The target is acetyl-coenzyme A synthetase from Mycolicibacterium.

Target sequence: MSALLTAHWNTVTGALWVKCTSSGDVIADVNGVVDELGAYAALTSAGFSRRANWLIVPGAPHLRSLDVTRTA

Starting antibody Fv, numbered sequentially along each chain: VH: QVQLQQSGPGLVKPSQTLSLTCGISGDSVNWNDVTFNWLRQSPSRGLEWLGRTYYISKWRNDYAVSMKSRITINPDTSRNQFSLQLNSVTPEDTAVYYCARYDYLDGPKNWWKSQVWGRGTLVTVSS VL: QSVLTQPPSASGTPGQRVTISCSGSSSNIGSSLINWYQQVPGKPPKLLIYYINERASGVSDRFSGSKSGTSASLAISGLQSEDEADYYCEADDSSTNSQVFGGGTKLTVL

Structure prediction before any mutation:
């Protein structure tokens, strides 16, 4: 099992970042992500793959979360 | 530590407006990276989310679909509080009302989440 | 009438493992992270689990959460008498832009 990585996306500011879940280290950081299609493209371009869709963070209507892995 | 203190009348007559206030005290109040919520709870309906207000570049509101025509939630940063107004109440609006602040931090360095809830206010709608 | 469906009750004896289910739809549990709350009578709900399986500050590692498809589950291992409470699940519902709750599960420790 690869290290757990989580992508986060603020749909209002356009900030998207990927964290290592265990360490909290930010390993990618992208700005200007304005829609869902762009968010998936940003992840692919940064070398990450996903198996699911963005999940809404309850109580934080502008935040999205998504488990990712590094692309082989 | 942040604390929420609710105030408002416990008895409201049908057709009137229910008004509640939630005061925020403790550490520095952070108006960014949080949502301010109103909820209610009754034996017949259980726990219901009513709506929220929050600041992201501007103040925003989201209201439960069932409440949209009657509800207003307003922040008052100068008095460190936020309010609930529910118009045209009926006995079905009888419930314990809660205010809650859901903390989230928006950025690469924050992975902590927490919530603060008021103690609840029983509001009875009756003639 | 709760949007999310929970069993109304659950029970176990001290030391056992108990699970509480929460069923929803693709517009809520299927598209949302999950919060769980514990409520002791006379007090407001207290956040227990967020982000599906992250424990709130001060919450025992006996509590854990999971999600699969449109269902979520709270597990309590090593059941103790102080775990006797009501438990609620919460998700966001994208079709209504609302936070939605389960009907609650009363847990009894026998």
């Amino acid at each position: 099992m690869s290290a757990l990585l989580t992508a986060h996306w603020n749909t209002v500011t356009g900030a998207l970042w990927v964290k290592c879940t265990s360490s909290g280290d930010v390993i990618a950081d992208v700005n200007g992500v304005v829609d869902e299609l762009g968010a998936y493209a940003a992840l692919t371009s940064a070398g990450f793959s996903r198996r699911a869709n963005w999940l809404i963070v309850p109580g934080a209507p502008h935040l999205r979360s998504l488990d990712v892995t590094r692309t082989a | 530590q942040v604390q929420l203190q609710q105030s408002g009348p416990g008895l409201v007559k049908p057709s009137q407006t229910l008004s509640l206030t939630c005061g925020i005290s403790g550490d520095s109040v952070n108006w960014n990276d949080v949502t301010f919520n109103w909820l209610r709870q009754s034996p017949s309906r259980g726990l219901e989310w009513l709506g929220r207000t929050y600041y992201i570049s501007k103040w925003r509101n989201d209201y439960a679909v069932s409440m949209k025509s009657r509800i207003t939630i307003n922040p008052d940063t100068s008095r460190n509080q936020f309010s609930l107004q529910l118009n045209s109440v009926t006995p079905e609006d009888t419930a314990v009302y809660y205010c809650a602040r859901y903390d989230y931090l928006d950025g690469p360095k924050n992975w902590w989440k927490s919530q603060v809830w008021g103690r609840g206010t029983l509001v009875t709608v009756s003639s | 009438q709760s949007v999310l469906t929970q069993p109304p009750s659950a029970s176990g004896t001290p030391g056992q493992r108990v699970t509480i289910s929460c069923s929803g739809s693709s517009s809520n549990i299927g598209s949302s992270l999950i919060n769980w709350y514990q409520q002791v009578p006379g007090k407001p709900p207290k956040l227990l689990i967020y982000y599906i399986n992250e424990r709130a500050s001060g919450v025992s590692d006996r509590f854990s959460g999971s999600k699969s498809g449109t269902s979520a589950s709270l597990a309590i291992s090593g059941l103790q008498s102080e775990d006797e409470a009501d438990y609620y699940c919460e998700a966001d519902d994208s079709s209504t832009n609302s936070q939605v709750f389960g009907g609650g599960t009363k847990l009894t420790v026998l």

All structures and changes in binding described here are computer predictions, not laboratory measurements.

The first step, light-chain D92Q, ranks better than the start and becomes the incumbent. The aspartate in CDR-L3 rests against target I56. Glutamine keeps that contact, reaches target P58 and hydrogen-bonds to the G59 backbone, while light-chain Q99 also settles against target P58. A longer, neutral side chain plausibly suits this largely nonpolar loop.

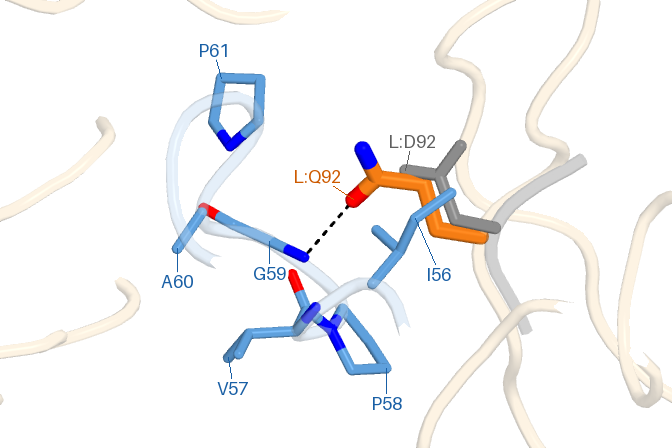
Light-chain D92Q beside target I56 to P61, with the old side chain gray, the new one orange and target residues blue. Here and below, any dashes link polar atoms that lie close in one sampled model; the description keeps to bonds found in a majority of the models.

Light-chain G30Y+S31I ranks far worse. In the incumbent's CDR-L1, G30 grazes target L55 and S31 pairs backbone to backbone with target I56. The variant cannot be placed reliably, so its contacts are unknown. The added bulk may disturb that pairing, but neither substitution can be blamed alone.

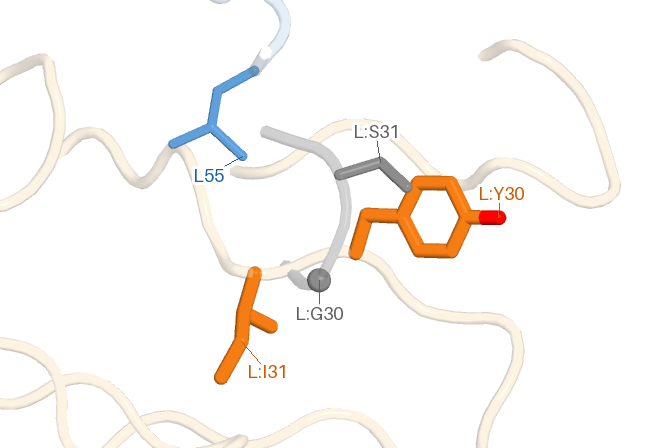
Light-chain G30Y+S31I laid onto the incumbent's pose, near target L55.

Heavy-chain G107Y with light-chain E90Q+D93E is strongly disfavored by the calculation. The new CDR-H3 tyrosine lies against target W17 and V26 and hydrogen-bonds to D29, whereas both substituted CDR-L3 positions have little contact before or after. However, light-chain N35 leaves target P58, and light-chain Q92 loses its bond to target G59. Disturbance at that loop may outweigh the tyrosine's gains.

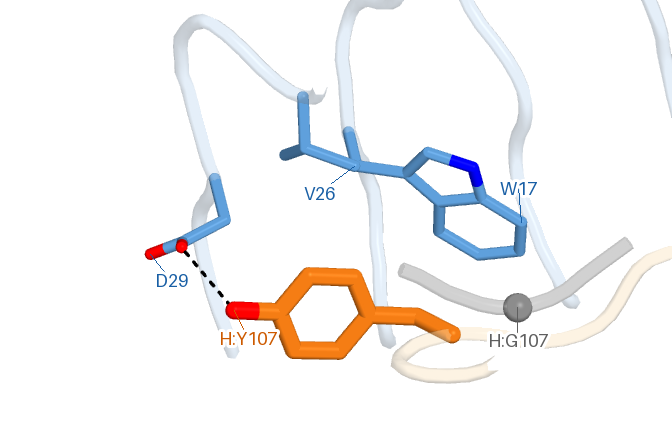
Heavy-chain G107Y with target W17, V26 and D29.

Light-chain S32A underperforms badly in silico. This CDR-L1 serine hydrogen-bonds to the backbone of target I56, and with alanine no dependable pose emerges. Since only a hydroxyl is removed, that bond appears to be an important anchor.

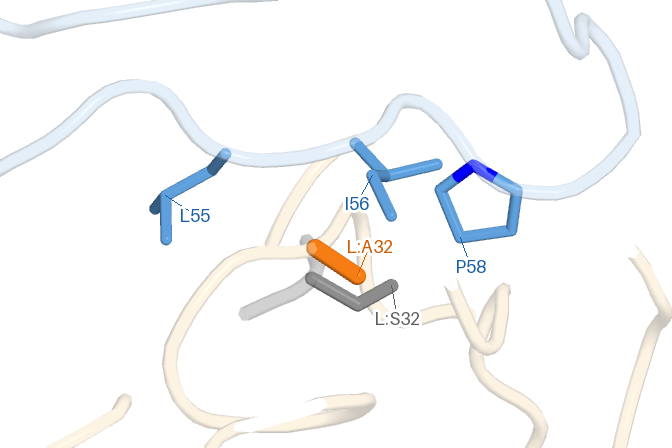
Light-chain S32A laid onto the incumbent's pose, beside target L55, I56 and P58.

Heavy-chain P108S+W111F with light-chain Q92D is predicted to be harmful. In CDR-H3, serine gives up proline's faint contacts, phenylalanine meets target H8, and neighboring K109 gains a salt bridge to target D29. The restored light-chain aspartate keeps glutamine's contacts here, including the bond to target G59, so that bond does not require glutamine. The contacts do not explain the decline.

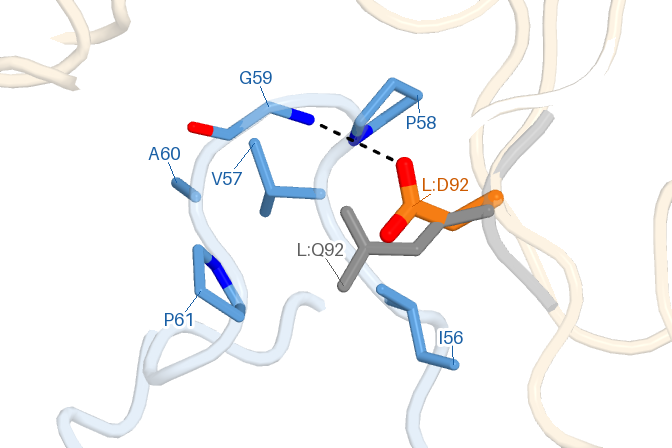
Light-chain Q92D against target I56 to P61.

The calculation disfavors heavy-chain R52K+P108R. The new arginine forms a salt bridge with target D29 and a backbone hydrogen bond to K19, and the CDR-H2 lysine still touches target P61. Yet heavy-chain Y54 comes off that proline, and light-chain Q99 loses its target P58 contact and G59 bond. Gains around target D29 may not make up for rearranging the grip on the loop.

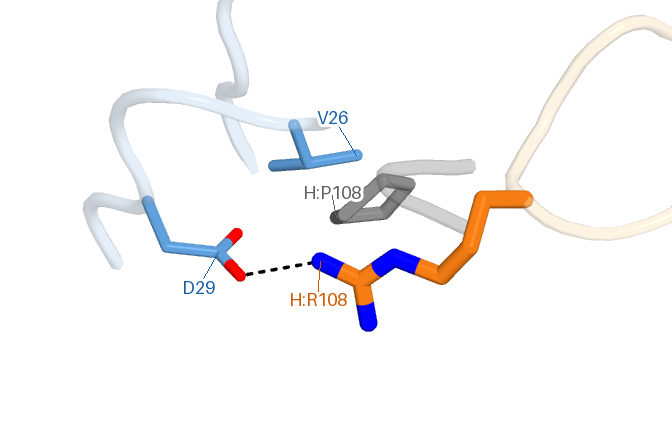
Heavy-chain P108R near target V26 and D29, with the old binder laid onto the new pose.

Heavy-chain R60S+Y104D with light-chain S94P ranks far worse. Heavy-chain Y104 covers target A60, H62 and L63, and aspartate loses the histidine. Heavy-chain S60 drops a marginal contact with target V12, while the CDR-L3 proline sits more closely against target I56. A carboxylate beside nonpolar target A60 and L63 could be costly, although this step does not isolate it.

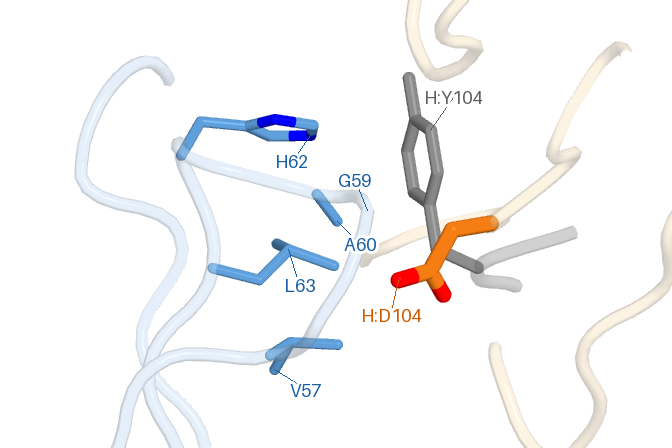
Heavy-chain Y104D near target A60, H62 and L63.

Heavy-chain W112Y with light-chain Q92M outperforms the incumbent in silico, and both substitutions carry forward. The CDR-H3 tyrosine reaches target V57, where tryptophan has no lasting contact. Methionine keeps target I56 and trades the P58 contact and G59 bond for P61, suggesting that a flexible nonpolar side chain can do without that bond. Light-chain Y51 also moves from target V57 to S65 and D67. Either substitution, or both, could supply the gain.

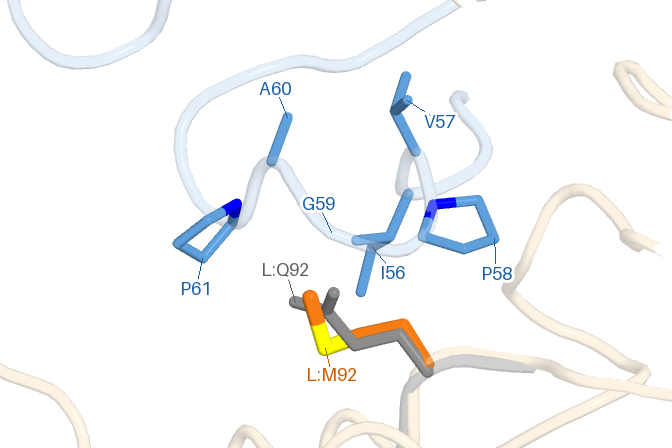
Light-chain Q92M alongside target I56 to P61.

Heavy-chain Y102D is predicted to be very harmful. This CDR-H3 ring lies against target P58 and G59, whereas aspartate only brushes G59. Heavy-chain Y112 and light-chain N35 also lose their hold on that loop, despite new contacts elsewhere for heavy-chain D106. Aromatic rings pack well against proline, and a short, charged group probably cannot replace that surface.

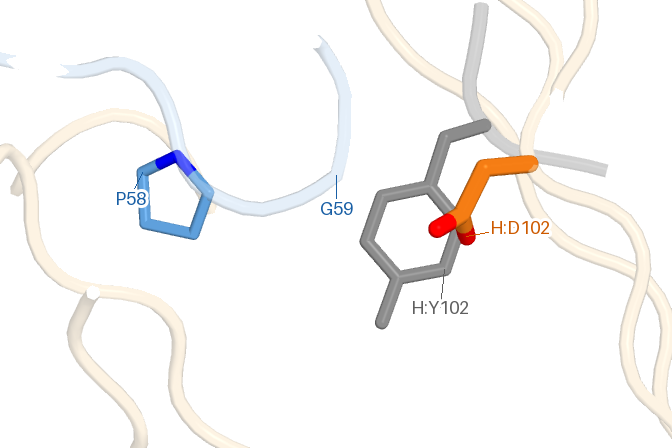
Heavy-chain Y102D with target P58 and G59.

Heavy-chain R52E+G107T underperforms by a wide margin in silico. Glutamate still touches target P61 but reverses the charge, and heavy-chain Y54 slips from target P61 to H62. Threonine loses glycine's backbone hydrogen bond to target K19, and light-chain Y51 leaves target S65 and D67. The charge reversal or reduced backbone freedom in CDR-H3 could be responsible.

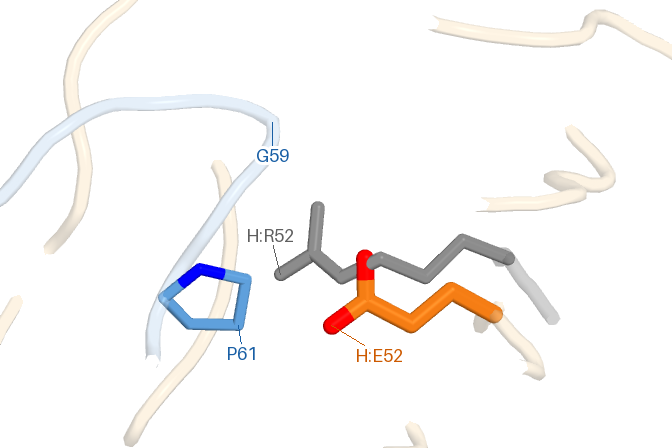
Heavy-chain R52E near target G59 and P61.

Light-chain N35Q is predicted to be harmless, ranking about level with the incumbent, which stays. Both amides touch target P58 from CDR-L1, so there seems to be room for an extra methylene but no reward for it.

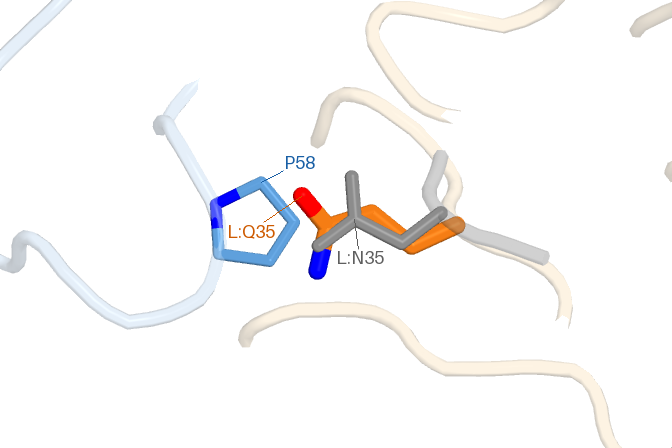
Light-chain N35Q beside target P58.

Heavy-chain D106V+Y112L with light-chain Y51P ranks worse. Heavy-chain D106 gives up a salt bridge to target K19, heavy-chain Y112 its contact with target V57, and light-chain Y51 in CDR-L2 its contacts with target S65 and D67. None of the replacements engages steadily, and the pose shifts. Light-chain Y50 picks up target V57, apparently too little to offset the combined losses.

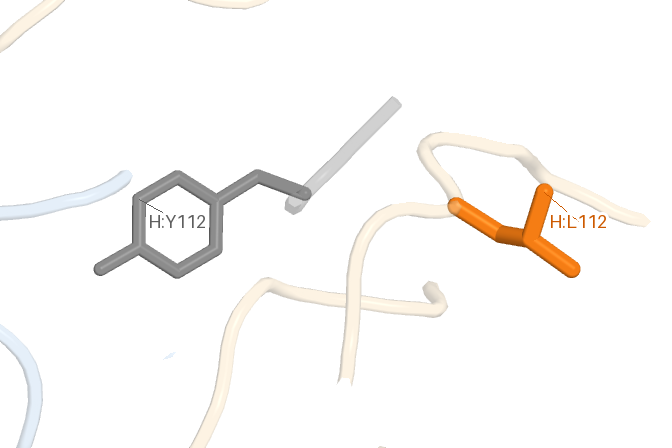
Heavy-chain Y112L, with the old binder laid onto the new pose and no target residue close enough to draw.

Heavy-chain Y104T+L105P with light-chain E54Q is favored by the calculation and becomes the incumbent. Threonine keeps target A60 and H62, while proline, replacing an unengaged leucine, takes over L63. Heavy-chain D106 now hydrogen-bonds to target H62 and, through its backbone, to N10. The CDR-L2 glutamine drops a bond to target S2, and heavy-chain Y112 leaves target V57. Proline may hold CDR-H3 in a better-fitting shape, but no substitution earns the credit alone.

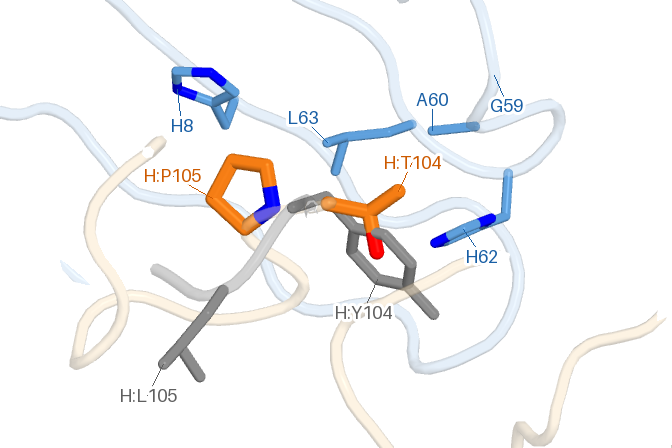
Heavy-chain Y104T+L105P with target H8, G59, A60, H62 and L63.

Light-chain L33D is predicted to be harmful. This CDR-L1 leucine spans target L55, V57, P58 and S65. Aspartate retains L55 and the backbone pairing with target I56, and adds a hydrogen bond to S65, but loses V57 and P58. Nonpolar coverage seems to matter more here than an added polar bond.

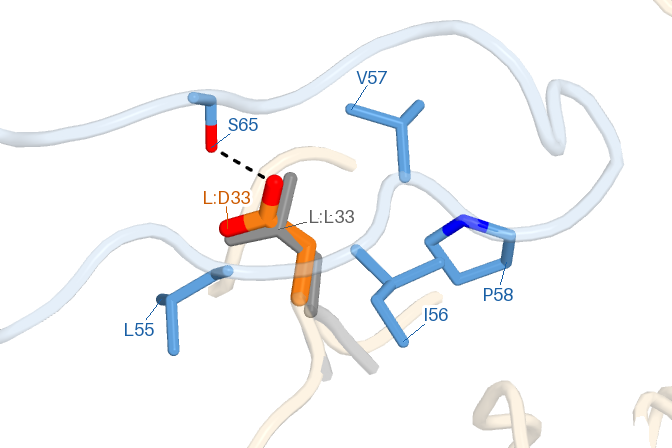
Light-chain L33D against target L55 to P58 and S65.

Light-chain S31R+L33D ranks worse than the incumbent. Both positions keep their backbone bonds to target I56, and arginine adds no contact. Aspartate holds target P58 this time but still misses V57, and heavy-chain P108 loses its backbone bond to target K19. The result again suggests a preference for leucine, while saying little about arginine alone.

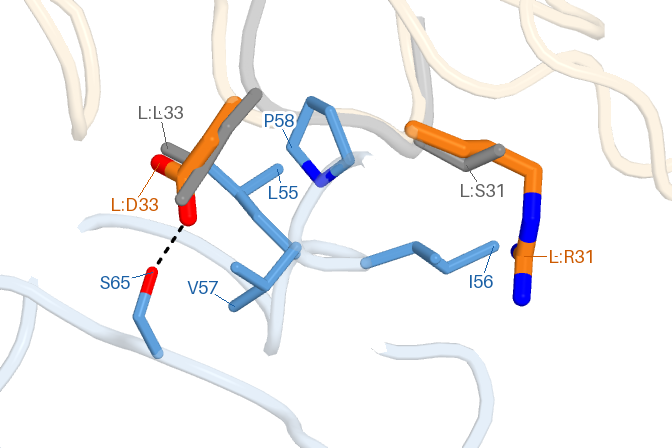
Light-chain S31R+L33D with target L55 to P58 and S65.

Heavy-chain D106T is essentially neutral in the calculation and is not carried forward. Threonine preserves the backbone bond to target N10 but lets go of H62. Heavy-chain T104 and P105 instead make backbone bonds to that histidine, which may compensate, and heavy-chain W111 moves from target G24 to H8.

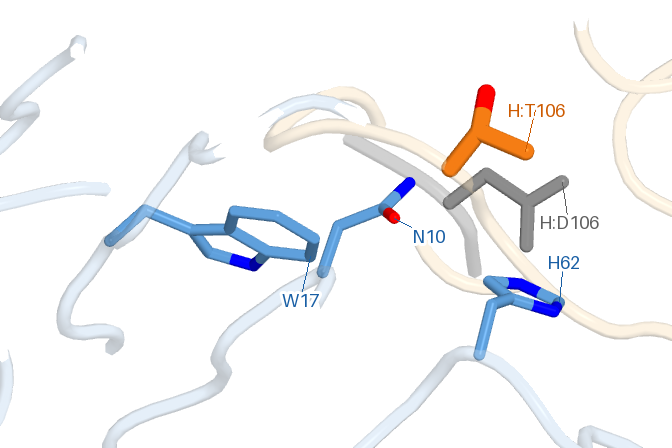
Heavy-chain D106T near target N10, W17 and H62.

The best design overall carries heavy-chain Y104T+L105P+W112Y and light-chain E54Q+D92M. It ranks far better than the start, and its interface is predicted with confidence.

Final sequence: VH: QVQLQQSGPGLVKPSQTLSLTCGISGDSVNWNDVTFNWLRQSPSRGLEWLGRTYYISKWRNDYAVSMKSRITINPDTSRNQFSLQLNSVTPEDTAVYYCARYDTPDGPKNWYKSQVWGRGTLVTVSS VL: QSVLTQPPSASGTPGQRVTISCSGSSSNIGSSLINWYQQVPGKPPKLLIYYINQRASGVSDRFSGSKSGTSASLAISGLQSEDEADYYCEAMDSSTNSQVFGGGTKLTVL

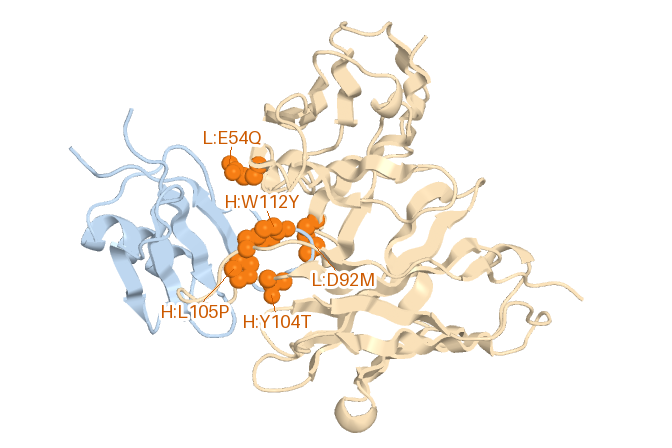
The whole final complex, with the target pale blue, the binder pale orange and side chains that differ from the start as orange spheres.

The predictions favor a binder that holds the target's L55 to H62 loop with both chains, covering its nonpolar side chains and hydrogen-bonding to its backbone. Single substitutions give the clearest guidance: keep the serine hydroxyl at light-chain 32 for target I56, a nonpolar side chain at light-chain 33 for target L55, V57 and P58, and the aromatic ring at heavy-chain 102 for target P58 and G59. Light-chain 92 appears to prefer a longer, uncharged side chain, with glutamine favored on its own and methionine in combination.

Evidence from combined substitutions is less certain. It favors threonine and proline at heavy-chain 104 and 105 against target A60, H62 and L63, arginine at heavy-chain 52, tyrosines at heavy-chain 112 and light-chain 51, glycine at heavy-chain 107, proline at heavy-chain 108, and small residues at light-chain 30 and 31. Light-chain 35 tolerates glutamine, and heavy-chain 106 tolerates threonine. The predictions argue against replacing the loop's packing partners with acidic residues, crowding CDR-L1, or pursuing contacts around target D29 at the expense of the hold on that loop.